Q: The target is a surface-adhesin protein E-like domain-containing protein from Betaproteobacteria.

Target sequence: MKKLCATLFALAATMAHAEWVKIDVKSSDQIERFIDPNRIRQSGPMNTMRRVWELSNLPTRMPNTARSIKSYIEYDCKDRRIRTIEEAFFSQHFAQGEPLAAMNQATKLGDWRDMGKGGADEMIFDRVCPSG

Starting antibody Fv, numbered sequentially along each chain: VH: DVQLQESGPGLVKPSQSLSLTCSVTGYSYTTSTDWNWIRQFPGNKLEWMGYIDDEGHTLYNPSLKNRVSITRDTSKNQFFLKLNSVTAEDTARYYCTRTRLGISYWGQGTLVTVSA VL: DIVMTQSQKFMSTSVGDRVSITCKASQNIRNVLAWYQQKPGQSPKLLIYSASTRHTGVPDRFTGSGSGTDFTLTINNMKSEDLADYFCQQQYIYPSTFGAGTKLELK

Modelled complex:
């Protein structure tokens, strides 16, 4: 019993890490985009929205020195719209290193916008929203 | 209290090289700083030309087709612009700037005219 | 390259007015946008960075808003000293790029 419980806890501990899954989209800006499929949250009226953690790794550092951006994004599955809930900028890839506090603001709910066609936003939408 | 001042010839002949110096005063040691050259054309259009950072890394605007180089002399707190093979279309006011964490400080700019 | 569009080259205004200057990016630039004021014979001066954060010493009548692709600089209670050219700049991806500017004029 105790050995089985310890084994289950060890497996759960090794599986508790957030995993960034790459969104395979060809992009002229060479930004690598990722989602955390283990942290998708239903939201909004009648649970018609999805909140998704996304990560962007930049090919070169930003003019403000960031190398990655961690974003909490909401998809309106019914009306096919997207908005940013919050973002944070980091000095290294995969949201590592120091958070860049001078650039990171208090969380602001961004405006709803249409998705671009054929880009990473639409691919993520198709993955996290129910069909039809 | 960072102060930036551009200096160099105000007139350059076509096909020659434009060379400018940015002198920095009031600077204390910091990290994560970009030292940029930005130019403003007649008609007010602004163009970022490139930077050198505190580690000596450079990045240039591809629109300049490898005509640009930026260097520095840390012992004198200066950084430099060289633009090769100039034409009249390179006539502009040239600024040096310091950018850190989205905050930028600009020099007063120096007018460079490219004319025969 | 990311194209920054300021659709109005000129705006007529009066002292005391509320003025809104727009800037549109050709792709998502998050909130990584700066606004500058430039008076004749002067260098650009930073007003707003990170879309909405006022630089030190900028009066609170200047506010920035927007994210993604659509951005606005608003001047409440316009003063005569606010007559200038205004530029947006994306600081998201090199090469960093600027809008063509909007000149505020008296009616």
């Amino acid at each position: 019993m105790k050995k089985l419980c310890a084994t289950l806890f060890a497996l759960a501990a090794t599986m508790a890490h957030a995993e960034w899954v790459k969104i395979d989209v060809k992009s002229s800006d060479q930004i690598e985009r990722f989602i955390d499929p283990n942290r998708i949250r239903q939201s909004g009226p009648m649970n018609t929205m999805r909140r998704v953690w996304e990560l962007s790794n930049l090919p070169t550092r930003m003019p403000n020195t960031a190398r990655s951006i961690k974003s909490y994004i909401e998809y309106d599955c019914k009306d096919r719209r997207i908005r940013t809930i919050e973002e944070a900028f980091f000095s290294q890839h995969f949201a590592q290193g120091e958070p860049l506090a001078a650039m990171n603001q208090a969380t602001k709910l961004g405006d709803w916008r249409d998705m671009g066609k054929g880009g990473a936003d639409e691919m993520i939408f198709d993955r996290v929203c129910p069909s039809g | 209290d960072v102060q930036l001042q551009e200096s160099g010839p105000g007139l350059v002949k076509p096909s020659q090289s434009l060379s400018l110096t940015c002198s920095v005063t009031g600077y204390s040691y910091t990290t994560s700083t970009d030292w940029n050259w930005i130019r403003q054309f007649p008609g007010n259009k602004l163009e970022w030309m490139g930077y050198i950072d505190d580690e000596g890394h450079t990045l240039y605007n591809p629109s300049l087709k490898n005509r640009v180089s930026i260097t520095r002399d840390t012992s004198k707190n200066q950084f430099f612009l060289k633009l090769n093979s100039v034409t009249a279309e390179d006539t502009a006011r040239y600024y040096c700037t310091r950018t850190r964490l989205g905050i930028s400080y600009w020099g007063q700019g120096t007018l460079v005219t490219v004319s025969a | 390259d990311i194209v920054m569009t300021q659709s109005q080259k000129f705006m007529s205004t009066s002292v005391g007015d509320r003025v809104s200057i727009t800037c549109k990016a050709s792709q998502n630039i998050r909130n990584v946008l700066a606004w500058y004021q430039q008076k004749p014979g002067q260098s650009p001066k930073l007003l707003i960075y990170s879309a909405s954060t006022r630089h030190t010493g900028v009066p609170d009548r200047f506010t920035g808003s927007g994210s993604g692709t659509d951005f606005t600089l608003t001047i409440n209670n316009m003063k005569s000293e606010d007559l200038a050219d205004y530029f947006c700049q994306q600081q998201y991806i090199y090469p960093s790029t600027f809008g063509a500017g909007t000149k505020l004029e008296l009616k």

A: Nothing here is measured in a lab: the structures and the effect of each substitution are all computed.

Q: What does Y to D at position 94 of VL do?

A: The design is predicted to bind more weakly. In CDR-L3, Y94 rests against the target's loop residues M62 and P63. The aspartate version cannot be placed reliably, but a short, charged side chain probably suits this nonpolar patch poorly.

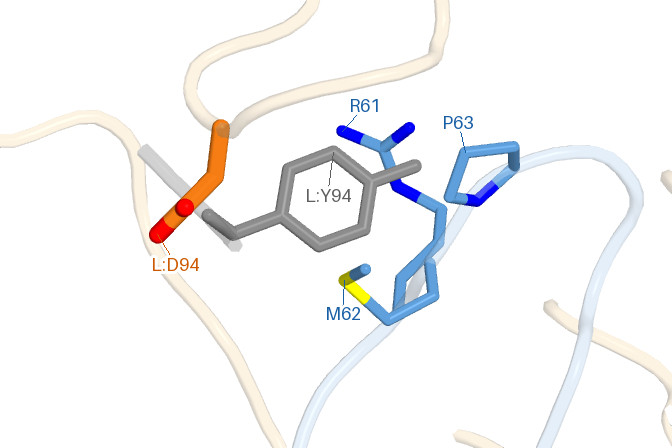
VL Y94D beside target R61, M62 and P63, with the old side chain gray, the new one orange and target residues blue. Here and below, any dashes link polar atoms that lie close in one sampled model; the text goes by what most predictions agree on, which may be fewer bonds.

Q: And G to Y at position 102 of VH?

A: Weaker binding is predicted. This CDR-H3 glycine only grazes target N64, and with tyrosine no dependable binding arrangement emerges. The ring may not fit, or the loop may need glycine's flexibility.

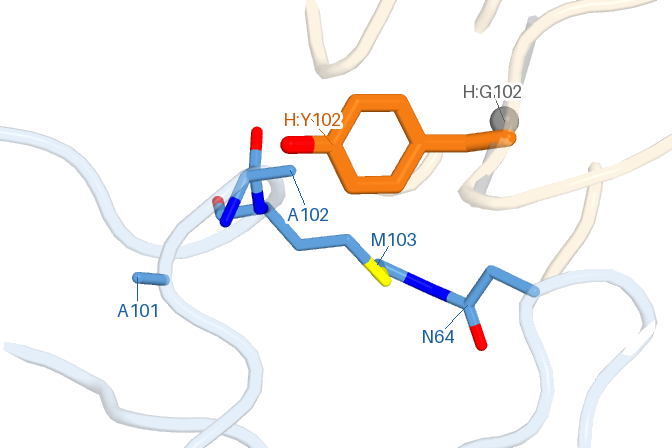
VH G102Y laid onto the parent's pose, near target N64, A101, A102 and M103.

Q: What about L to H at position 101 of VH, with V to L at position 32 of VL?

A: This design is predicted to bind far more tightly and becomes the parent sequence. VH L101, in CDR-H3, lay against target A102. The antibody now shifts, and H101 makes backbone hydrogen bonds with target N64 and T65 while contacting S91, E98 and L100. In CDR-L1, V32 touched target M62, F89 and M103, whereas L32 keeps only F89.

Elsewhere, VH D54 gains a salt bridge to target R61, and VL R30 loses hydrogen bonds to target S56 and S71. The new seating may explain the gain, but neither substitution can be credited alone.

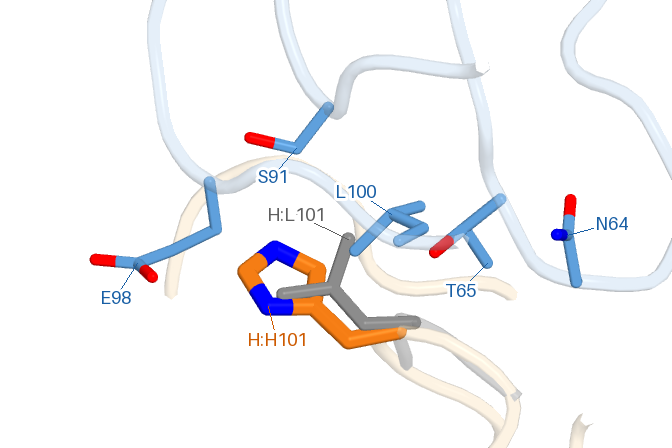
VH L101H, with the old binder laid onto the new pose, near target N64, T65, S91, E98 and L100.

Q: How does H to S at position 101 of VH fare?

A: It is predicted to bind more weakly. Serine keeps the backbone hydrogen bonds and the contact with target L100, but no longer packs against S91 or E98. A new salt bridge from VH R100 to target E98 does not compensate, suggesting that the histidine ring usefully fills space.

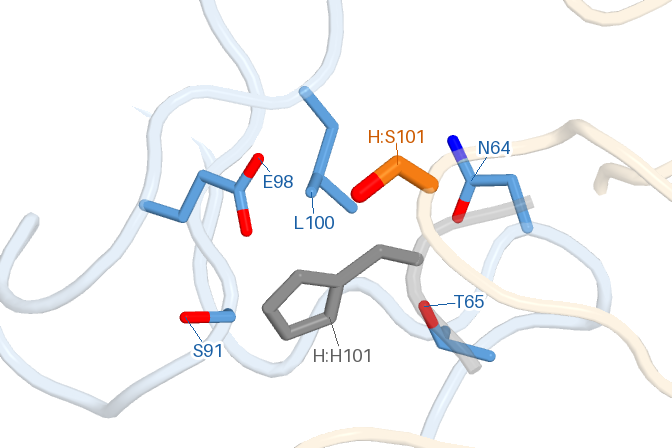
VH H101S with target N64, T65, S91, E98 and L100.

Q: What happens with R to Y at position 30 of VL?

A: Predicted binding is far weaker. In CDR-L1, R30 forms a salt bridge with target E87 and lies against F89 and M103, all on strands. The tyrosine design has no trustworthy placement. Arginine probably suits this spot because it combines a long, partly nonpolar stem with a positive tip.

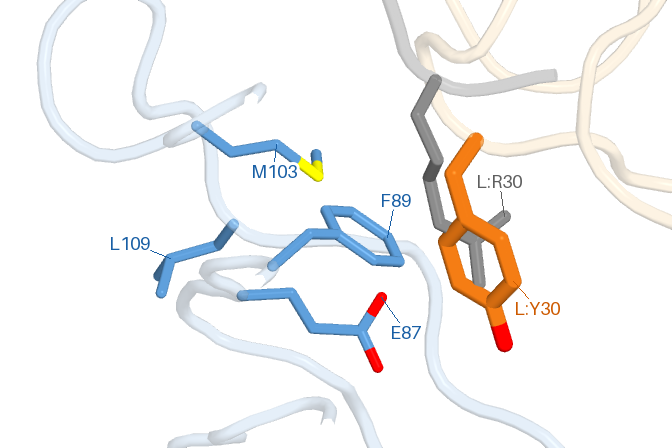
VL R30Y with target E87, F89, M103 and L109.

Q: And D to N at position 34 of VH?

A: The design is predicted to bind more tightly, so it is the new parent sequence. In CDR-H1, D34 formed a salt bridge with target R61. Asparagine instead hydrogen-bonds to the backbone of M62 and touches T65. VH D53 also loses its bridge to R61, while VL Y94 and S67 gain hydrogen bonds to the backbone of target R61 and T107, respectively. A neutral amide, which can both donate and accept hydrogen bonds, seems to suit this loop better than a charge.

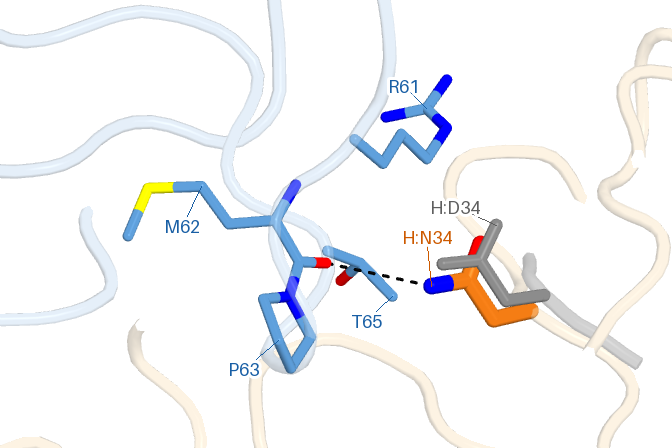
VH D34N with target R61, M62, P63 and T65.

Q: What does Y to Q at position 49 of VL do?

A: Far weaker binding is predicted. Neither residue at this framework position touches the target consistently, so direct contacts do not explain it. VH N34 loses its contacts with target M62 and T65, and VH D54 its salt bridge to R61. The tyrosine may help position the binding loops.

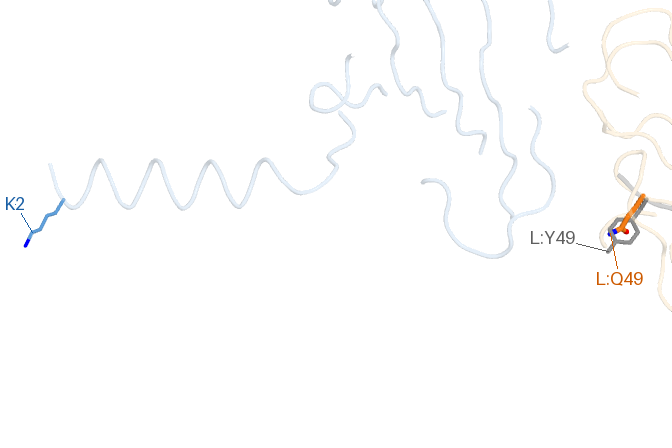
VL Y49Q with target K2.

Q: What about N to D at position 34 of VH, with R to L at position 30 of VL?

A: Together they are predicted to bind far more weakly. No reliable complex is modelled. The reversal removes the amide that bonded to target M62, and leucine cannot pair with target E87. Since earlier designs were well placed with D34, losing the arginine is probably the greater problem.

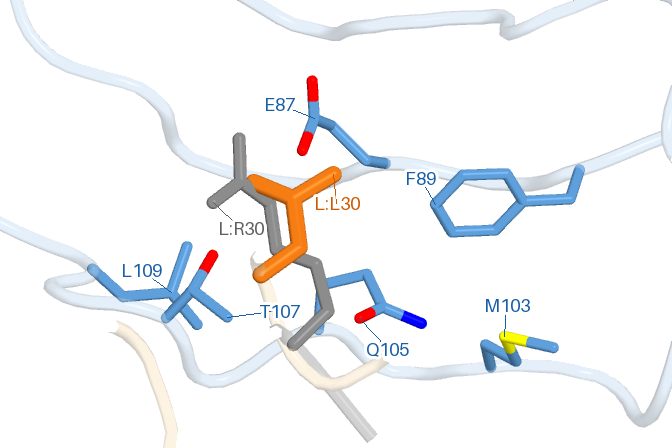
VL R30L with target E87, F89, M103, Q105, T107 and L109.

Q: How about I to S at position 93 of VL?

A: Predicted binding is essentially unchanged, and the parent sequence keeps isoleucine. Either residue at this CDR-L3 position just brushes target P63, so the side chain seems to matter little in this arrangement.

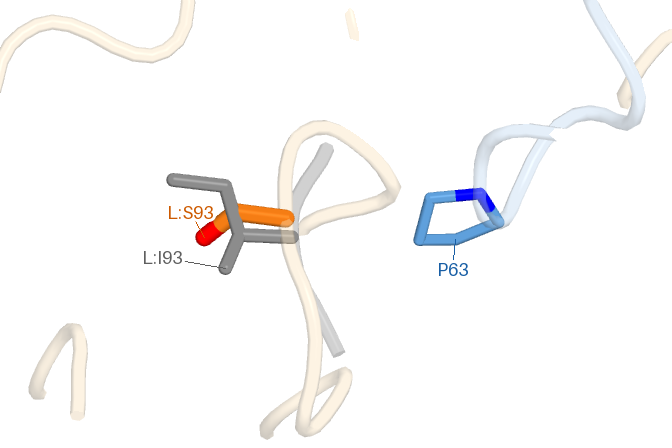
VL I93S with target P63.

Q: And Y to N at position 94 of VL?

A: This one is predicted to bind more tightly and takes over as the parent sequence. Tyrosine hydrogen-bonded to the backbone of target R61 and M62 and packed against M62 and P63. Asparagine retains only the R61 bond and the P63 contact, but VH Y51 now bonds to R61's backbone and VH D53 regains its salt bridge to R61.

The smaller residue may let that loop settle against VH. Aspartate is similarly small and fared poorly, though in another parent sequence, so neutrality may matter too.

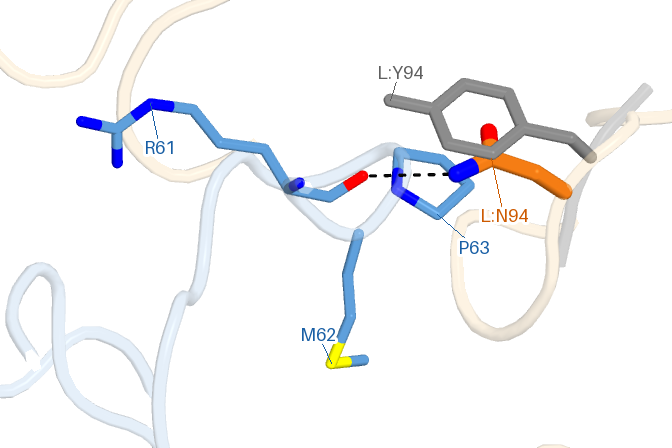
VL Y94N with target R61, M62 and P63.

Q: What comes of Y to R at position 51 of VH, with N to R at position 94 of VL?

A: The pair is predicted to bind far more weakly. VH Y51, in CDR-H2, and VL N94 both hydrogen-bonded to the backbone of target R61. The new placement is uncertain, but two long, positive side chains could crowd and repel that arginine.

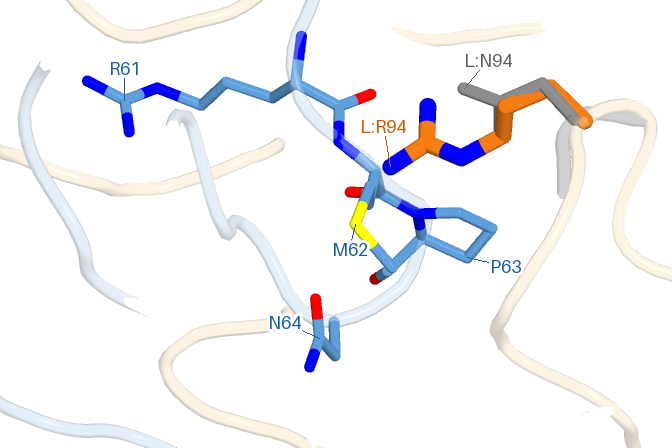
VL N94R laid onto the parent's pose, near target R61, M62, P63 and N64.

Q: And R to D at position 100 of VH, with R to Q at position 30 of VL?

A: The prediction is weaker binding. In CDR-H3, R100 lightly touched target N64, T65 and E98, while aspartate only skims T65. VL Q30 hydrogen-bonds to target E87 but gives up the salt bridge and the packing against F89 and M103. That loss is a plausible cause, although a negative charge near target E98 could contribute.

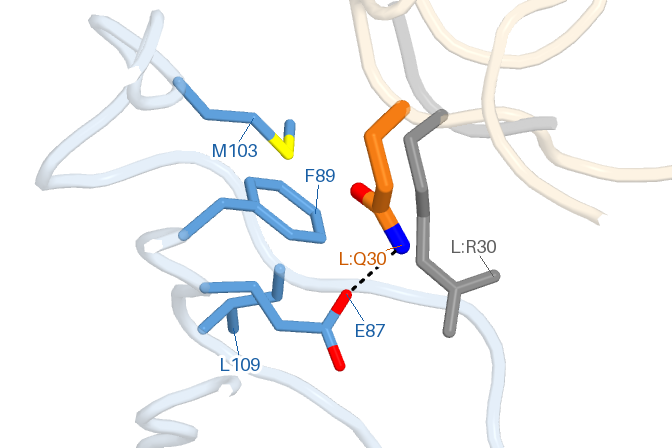
VL R30Q with target E87, F89, M103 and L109.

Q: What about T to I at position 99 of VH, with L to T at position 32 of VL?

A: This design is predicted to bind far more weakly. VH position 99, in CDR-H3, still touches target T65, and VL position 32 still touches target F89. However, the antibody shifts, losing VH S32's hydrogen bond to T65 and VH D54's salt bridge to target R61. Either change in shape could disturb the fit.

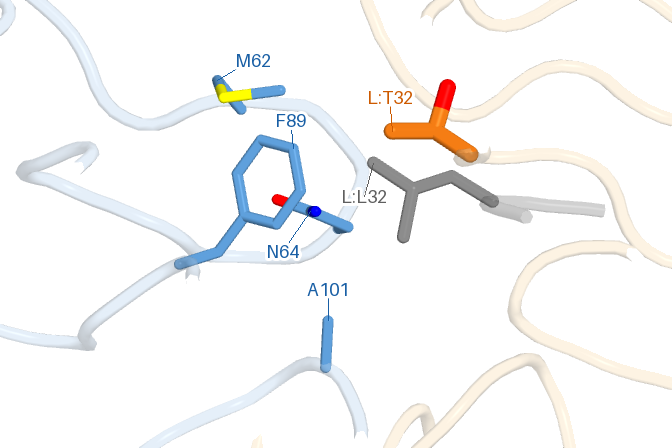
VL L32T with target M62, N64, F89 and A101.

Q: How do N to R at position 34 of VH and R to T at position 30 of VL fare?

A: Binding is expected to be far weaker. VH N34 nestled against target R61, M62 and T65, and VL R30 paired with target E87. No convincing arrangement remains. Arginine may be too bulky and positive beside R61, and threonine is short and uncharged, but their effects cannot be separated.

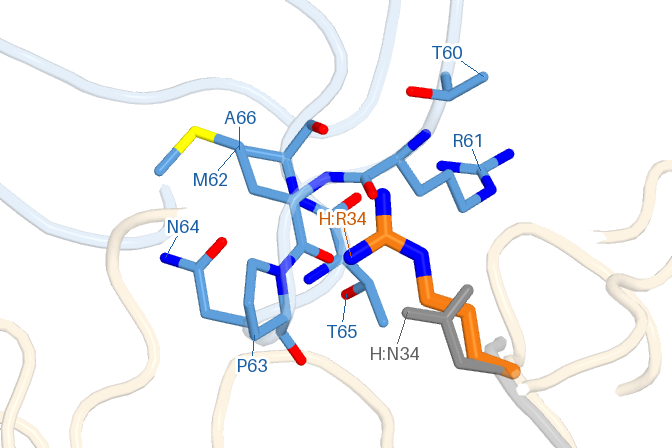
VH N34R laid onto the parent's pose, beside target T60 through A66.

Q: What does Y to R at position 51 of VH do alone?

A: It is predicted to bind far more weakly. The tyrosine bonded to the backbone of target R61, and the arginine design has no reliable placement, perhaps because like charges repel. This substitution could account for the earlier double-arginine result, leaving the effect of VL R94 unknown.

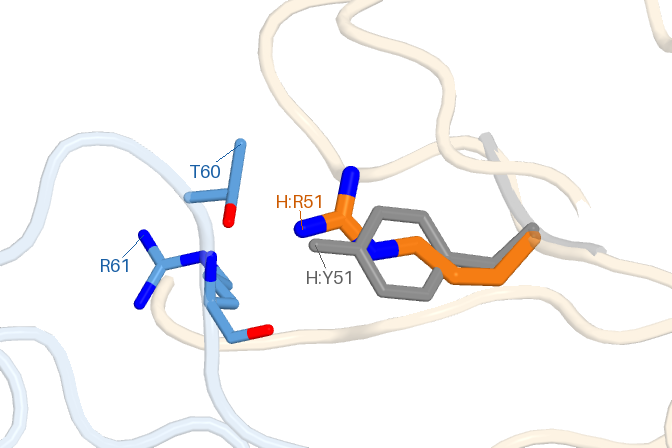
VH Y51R laid onto the parent's pose, near target T60 and R61.

Q: Which design is best overall?

A: The one carrying VH D34N and L101H with VL V32L and Y94N. It is predicted to bind far more tightly than the start, with a confidently modelled interface.

Its sequence is: VH: DVQLQESGPGLVKPSQSLSLTCSVTGYSYTTSTNWNWIRQFPGNKLEWMGYIDDEGHTLYNPSLKNRVSITRDTSKNQFFLKLNSVTAEDTARYYCTRTRHGISYWGQGTLVTVSA VL: DIVMTQSQKFMSTSVGDRVSITCKASQNIRNLLAWYQQKPGQSPKLLIYSASTRHTGVPDRFTGSGSGTDFTLTINNMKSEDLADYFCQQQYINPSTFGAGTKLELK

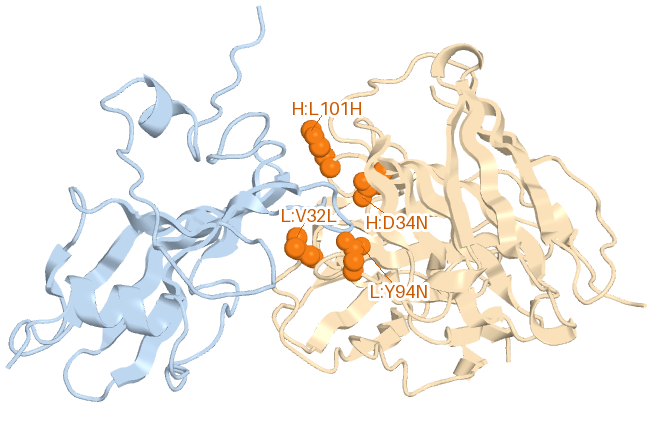
The final complex, with the target pale blue, the binder pale orange and the side chains that differ from the start as orange spheres.

Q: What does this target want from a binder?

A: The predictions favor a close grip on the target's loop from R61 to T65. Neutral amides at VH 34 and VL 94, and tyrosine at VH 51, hydrogen-bond to its backbone, while VH D53 and D54 meet the charge of R61. VH H101 and G102 bond to the backbone of N64, with histidine preferred over serine or, in a paired change, leucine.

On the target's strands, they favor a long, positive side chain at VL 30 to pair with E87, with VL L32 and Y92 covering F89. VL Y49 is worth keeping despite having no steady contact, whereas VL 93 tolerates serine. They disfavor arginine at VH 51, aspartate at VH 34 or VL 94, tyrosine at VH 102, and giving up VL R30.